# Mutational series of a minibinder against DNA polymerase V

The starting design is a helical minibinder of 84 residues that has no reliably modelled position on its target, DNA polymerase V from Enterobacterales. The target sequence may represent a single domain of the protein. Every structure and binding outcome described here comes from computation, and none from experiment.

Target sequence: MPRRNDIESAFRSAMHTAPGGKRTVTTADFVQELGRINWCCSLRTANHWIEMSVSIFSDITPDASENRTFVLSGRNGGH

Starting design: SRLARKLKRLYFRVVHLFSDVDHGFDMRPEYRRAEREFRRLQREFRRMDRRGELSPRMRRRLERHLEGVEDMKQIYEAAQRRAQ

The two are predicted to dock like this:
Amino acid sequence: MPRRNDIESAFRSAMHTAPGGKRTVTTADFVQELGRINWCCSLRTANHWIEMSVSIFSDITPDASENRTFVLSGRNGGH
Amino acid sequence: SRLARKLKRLYFRVVHLFSDVDHGFDMRPEYRRAEREFRRLQREFRRMDRRGELSPRMRRRLERHLEGVEDMKQIYEAAQRRAQ
């Protein structure tokens, strides 16, 4: 299993800039980056890590698919 | 919520136990303590739900956290079996 810092780096590597300047991550892109560091985890496991670890991102996915789209919240996602 | 914070901390406790097993440490006593805590938190969740103390949004959040801990426990248990 990779170290936590490597997982965090994979998450940053999965980040894209959408039209309008918003930063987004999809679960599938994150899993692809984790595979590059030898952690072949499920979409479900990746989603749990995101939900536990990166509270400043918001899930904007309109349906129940396991491939979620997360967007970086503005100034304060918990405010 | 207090329960959500406890589940997040427990999740990362199990993540750390998994890492330690990968480095050859015997973490079975620590895992047994984490497992007892998880059962206690499950009971607390069920009690709050029965008493109507959880909004639908909070119930969903707690269910996701419980699922995440259970999944990480399964990953740990597989790693522990391989270390033997």

Each design adds one mutation to the template, meaning the best design up to that point, and is compared with it. Mutations are always in the binder, and residues of the target are identified as such.

## G68Q

Relative to the template, G68Q is predicted to disfavor complex formation. The mutation places a polar side chain on helix 3, where glycine has none. Neither design settles into a dependable pose, so contacts cannot explain the loss.

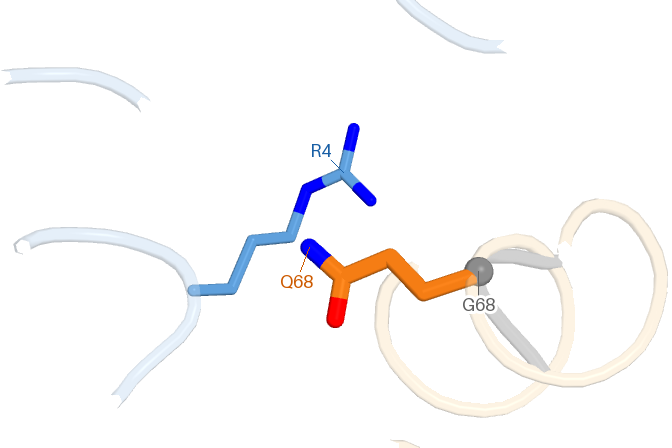
G68Q near target R4, with the old binder laid onto the new pose, the old residue gray, the new side chain orange and the target residue blue. These views use one predicted model apiece and draw its polar contacts as dashes; the text goes by what most predictions agree on, which may be fewer bonds.

## D71Y

D71Y gives weaker predicted binding than the template. A small acidic residue on helix 3 becomes a large aromatic one, but the binder's placement is again too uncertain to assign contacts. The starting design remains the template.

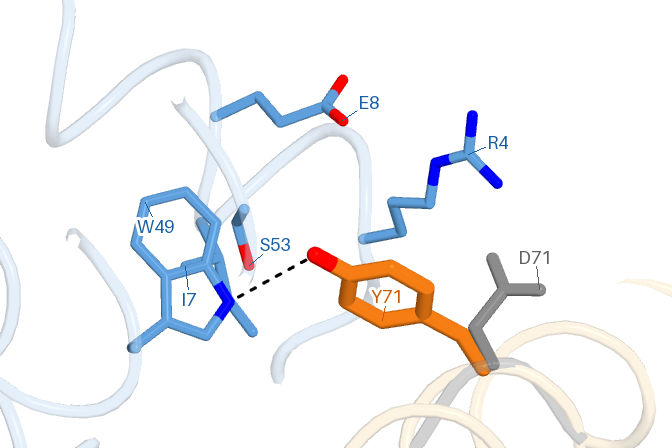
D71Y with target R4, I7, E8, W49 and S53, the old binder superimposed on the new pose.

## H16D

The computed outcome of H16D is a large improvement in target engagement. With histidine at this helix 1 position the pose is uncertain; with aspartate it becomes well defined, and D16 forms a salt bridge with target R4. Pairing a carboxylate with the positively charged arginine plausibly anchors the helix in a way that a mostly neutral histidine cannot. H16D is carried forward.

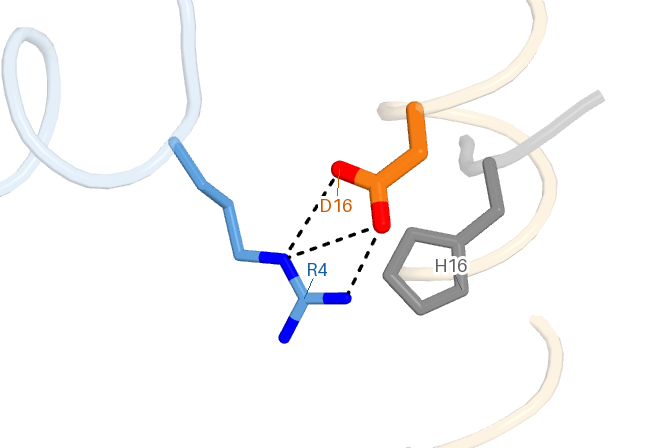
H16D beside target R4.

## Y11W

Against the new template, Y11W is predicted to strongly disfavor complex formation. Y11, on helix 1, donates a hydrogen bond to the backbone of target W49 and rests against target W49 and M52. With tryptophan, no reliable pose remains. The larger ring lacks the tyrosine hydroxyl, which suggests that this site needs a particular shape and donor position as well as an aromatic surface.

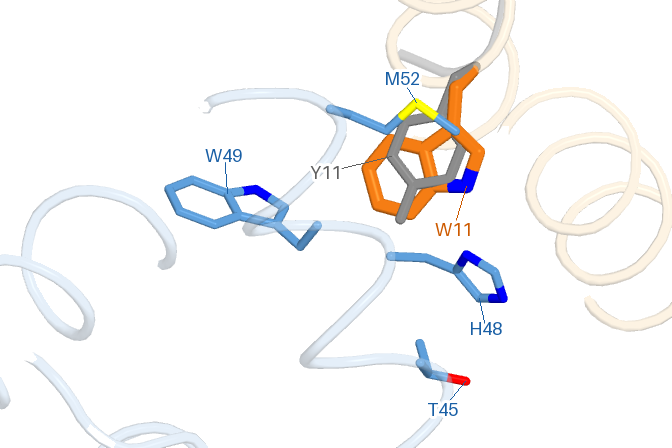
Y11W with target T45, H48, W49 and M52.

## D71Q

D71Q is modelled as binding more weakly than the template. D71 forms a salt bridge with target R44 and lies against target H48. Glutamine instead touches and hydrogen bonds to target T45, while binder K8 gains contact with target M52. These new interactions apparently fail to compensate for the way aspartate fits beside the arginine.

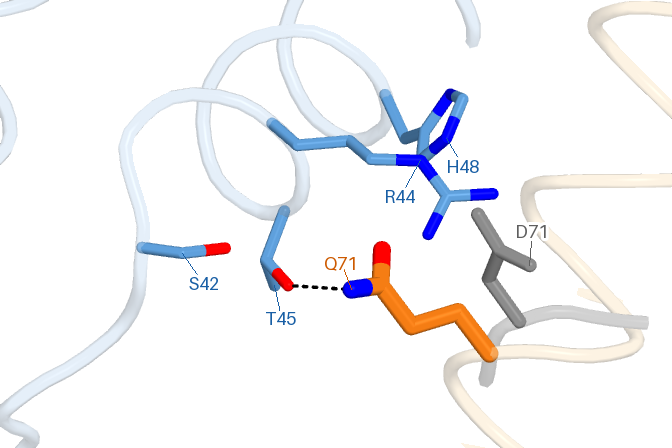
D71Q with target S42, R44, T45 and H48.

## D16Y

The predicted result of D16Y is a large loss of target engagement. The salt bridge to target R4 disappears, and the binder's position becomes uncertain again. Both histidine and tyrosine leave the pose undefined, supporting the inference that the carboxylate holds helix 1 in place.

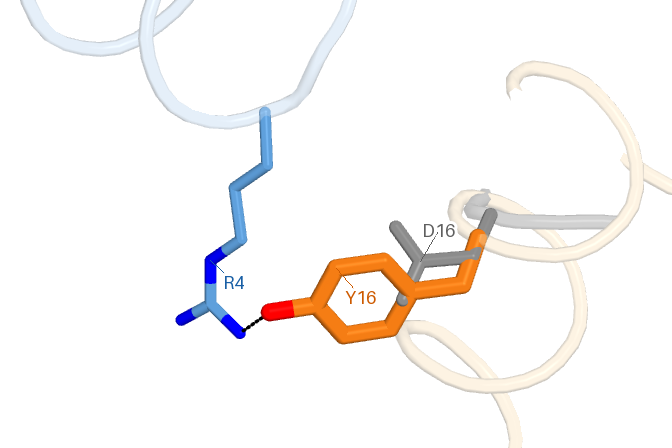
D16Y beside target R4.

## F12Y

Relative to the template, F12Y is expected to disfavor complex formation. F12, on helix 1, nestles among target R4, W49, M52 and S53. Tyrosine keeps the contact with target R4 and hydrogen bonds to target S53, but loses target W49 and M52. Accommodating the hydroxyl may cost more in nonpolar packing than the hydrogen bond returns.

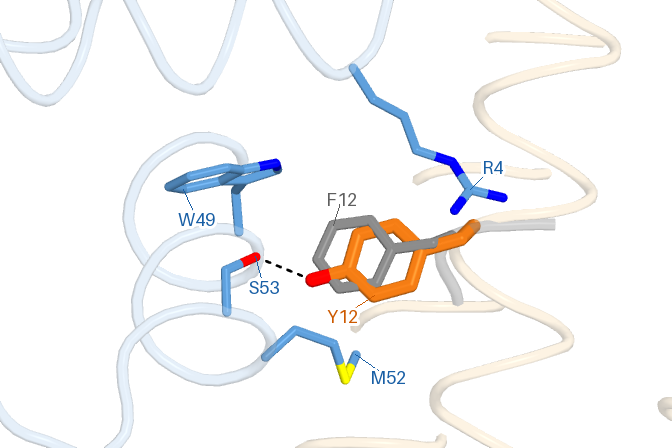
F12Y with target R4, W49, M52 and S53.

## G68R

G68R gives much weaker predicted binding than the template. G68 only grazes target H48 and M52, yet arginine here leaves the binder without a dependable pose. Since glutamine is also unfavorable, in the starting background, the absence of a side chain may be what lets helix 3 approach the target.

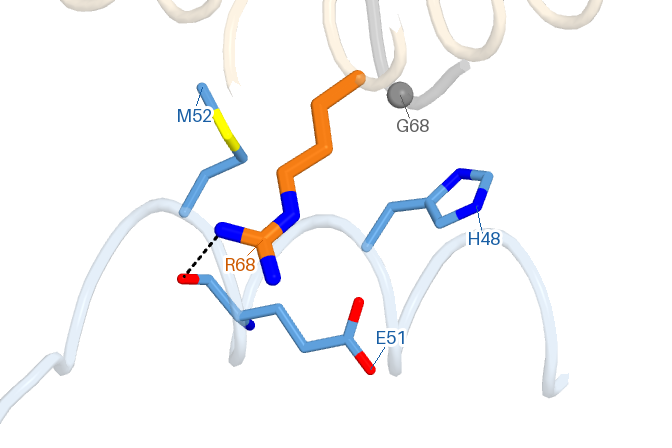
G68R with target H48, E51 and M52.

## R61Y

The computed outcome of R61Y is essentially no change in target engagement. Neither residue at this helix 3 position makes a persistent contact with the target, which probably explains the tolerance. Binder K8 gains contact with target M52 without evident benefit, and the template keeps R61.

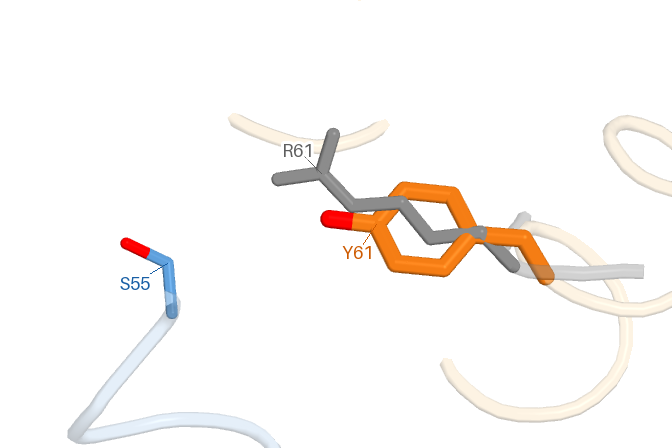
R61Y with target S55.

## D71L

Compared with the template, D71L is predicted to disfavor complex formation. Leucine lies against target R44 and T45, but gives up the salt bridge to that arginine and the contact with target H48. Although branched like aspartate, it is nonpolar, and seems a poorer match for this polar patch.

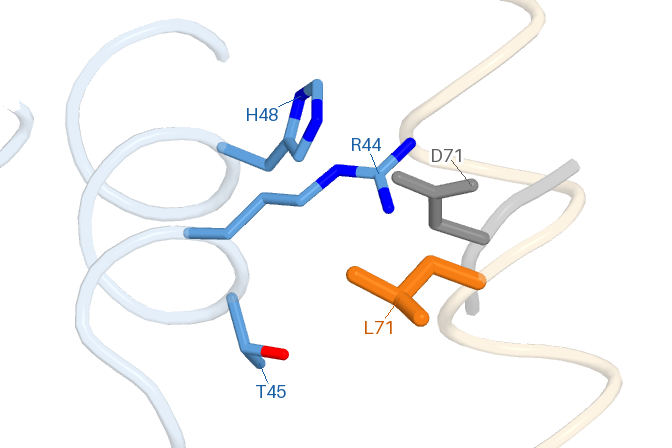
D71L with target R44, T45 and H48.

## H23F

H23F is modelled as a weaker binder than the template. Both rings at this helix 1 position rest against target R3, so the contacts do not explain the difference.

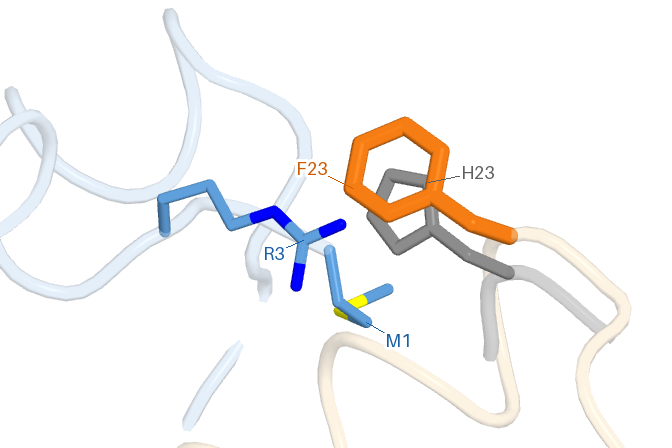
H23F with target M1 and R3.

## D22E

D22E produces no appreciable change in predicted target engagement. D22, on helix 1, touches target M1 and hydrogen bonds to its backbone. The longer glutamate retains the contact but not the hydrogen bond, suggesting that this bond to the end of the target chain contributes little. The template keeps D22.

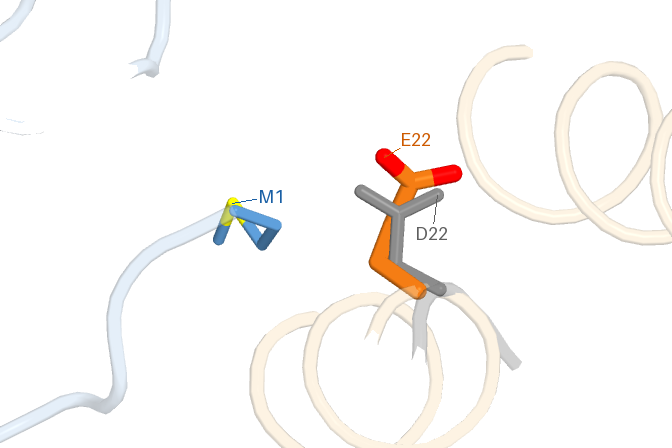
D22E beside target M1.

## V15L

Relative to the template, V15L is predicted to favor complex formation. V15, on helix 1, only brushes target M1 and I7, whereas leucine sits against target I7. The extra carbon plausibly supplies the reach needed for hydrophobic packing. Binder K8 also gains contact with target M52, although that contact appears in designs that do not improve. V15L joins H16D in the template.

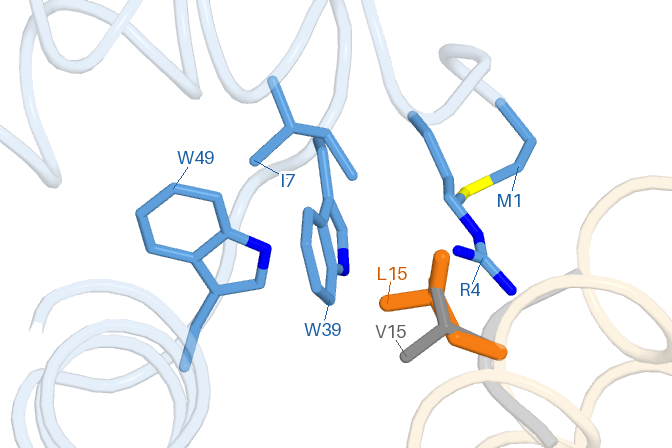
V15L with target M1, R4, I7, W39 and W49.

## E67Q

E67Q gives weaker computed binding than the updated template. E67, on helix 3, makes marginal contact with target R44 and H48; the neutral glutamine leans against the arginine. Elsewhere, binder R64 and H65 gain contact with target E51, while binder D71 loses a hydrogen bond that it makes to target T45 in this template. That disturbance around D71 may contribute to the loss.

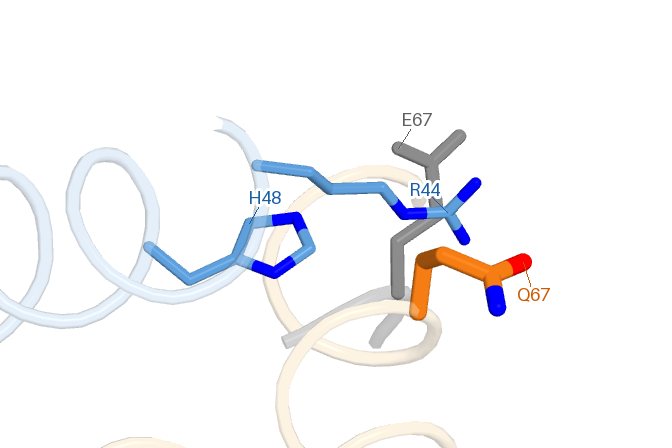
E67Q with target R44 and H48.

## D71E

The predicted outcome of D71E is a loss of target engagement. Glutamate preserves the salt bridge with target R44, the hydrogen bond to target T45 and the contact with target H48. It also adds a hydrogen bond to that histidine and packing against the threonine, so the contacts do not account for the result. One possibility is that the longer side chain makes these interactions in a less favorable geometry.

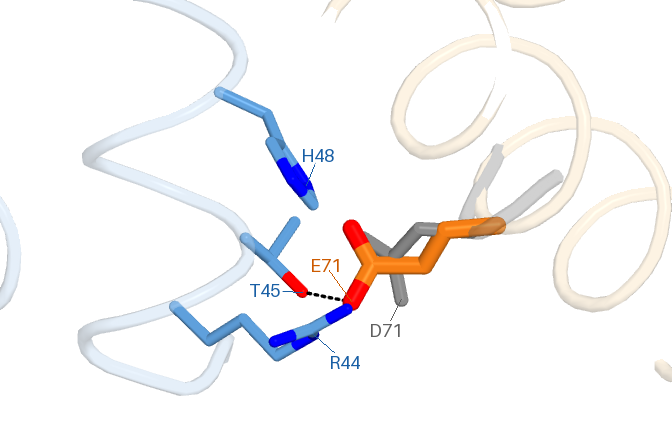
D71E with target R44, T45 and H48.

## K8L

Against the template, K8L is expected to disfavor complex formation. Lysine and leucine at this helix 1 position both touch target M52, leaving the loss unexplained by contacts. A nonpolar neighbor on the target does not guarantee that a more hydrophobic residue will help.

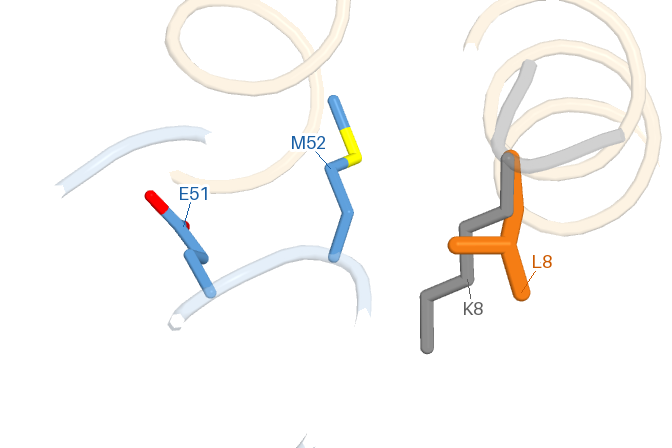
K8L with target E51 and M52.

## E67L

E67L and the template are about equivalent in predicted binding. Glutamate skims target R44 and H48, and leucine only the histidine. Binder R64 and H65 gain contact with target E51, while target R3 loses its hydrogen bond with binder S19 and its salt bridge with binder D20. These changes may offset each other. Because leucine is also neutral, loss of charge alone is unlikely to explain the E67Q result. The template keeps E67.

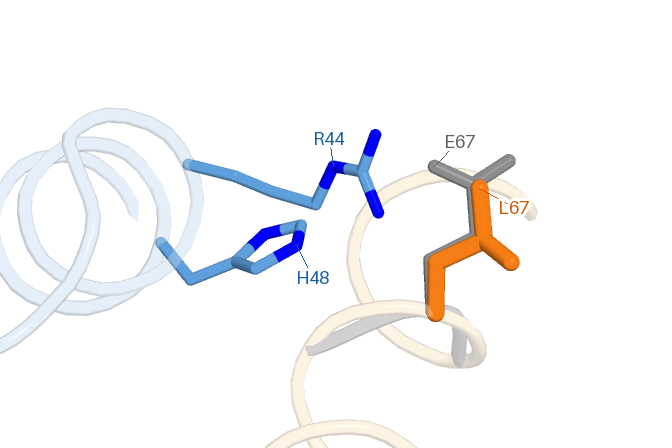
E67L with target R44 and H48.

## F18A

The computed outcome of F18A is an improvement in target engagement. F18, on helix 1, lies against target M1 and W39, and alanine retains only the methionine contact. Binder L15 gains contact with target R4, binder M72 exchanges target W39 for target M1, and binder S19 loses its hydrogen bond to target R3. Removing the bulky ring may let neighboring side chains settle more comfortably around the target's N-terminus. F18A is carried forward.

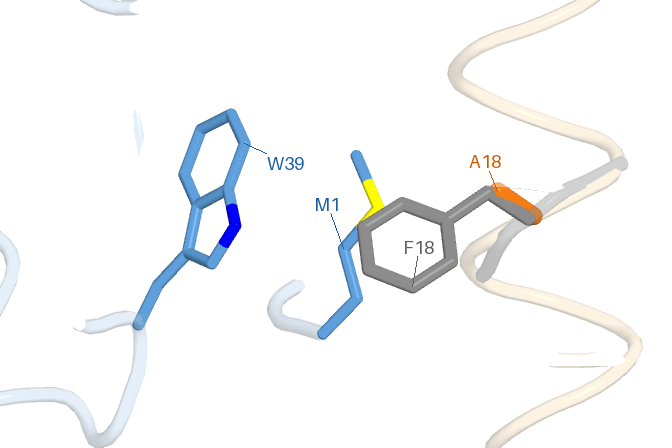
F18A with target M1 and W39.

## V15L+H16D+F18A

The best design of the series carries V15L+H16D+F18A. It is predicted to bind far better than the starting design, with a confidently modelled interface.

Final design: SRLARKLKRLYFRVLDLASDVDHGFDMRPEYRRAEREFRRLQREFRRMDRRGELSPRMRRRLERHLEGVEDMKQIYEAAQRRAQ

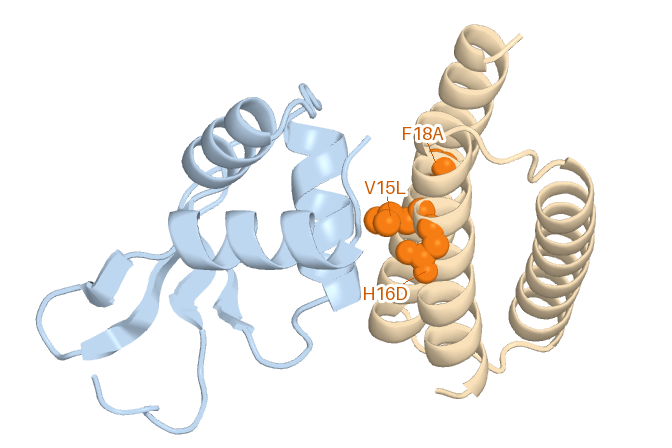
The whole final complex, with the target pale blue, the binder pale orange and the side chains changed by V15L+H16D+F18A as orange spheres.

## What the predictions favor

The predictions favor a binder that combines acidic residues facing the target's arginines with closely fitted nonpolar packing. On helix 1, D16 pairs with target R4 and accounts for the largest gain. On helix 3, D71 pairs with target R44 and is preferred to tyrosine, glutamine, leucine and even glutamate, so length appears to matter along with charge. Binder D20 and R64 add salt bridges to target R3 and E51, respectively, but neither is tested by mutation.

Against the target helix bearing W49, M52 and S53, the favored binder residues are tyrosine at 11, with its hydrogen bond to the target backbone, phenylalanine at 12 and lysine at 8. Toward the target's N-terminus, they are leucine at 15 to reach target I7, a small alanine at 18 beside target M1, and histidine at 23 beside target R3. D22E, R61Y and E67L are tolerated without benefit, although E67Q is unfavorable.

The changes most to avoid, by these predictions, are an aromatic ring in place of D16, tryptophan in place of Y11, and a long side chain in place of G68. Extra hydrogen bonds alone do not justify a mutation, since those offered by F12Y and D71E accompany weaker predicted binding.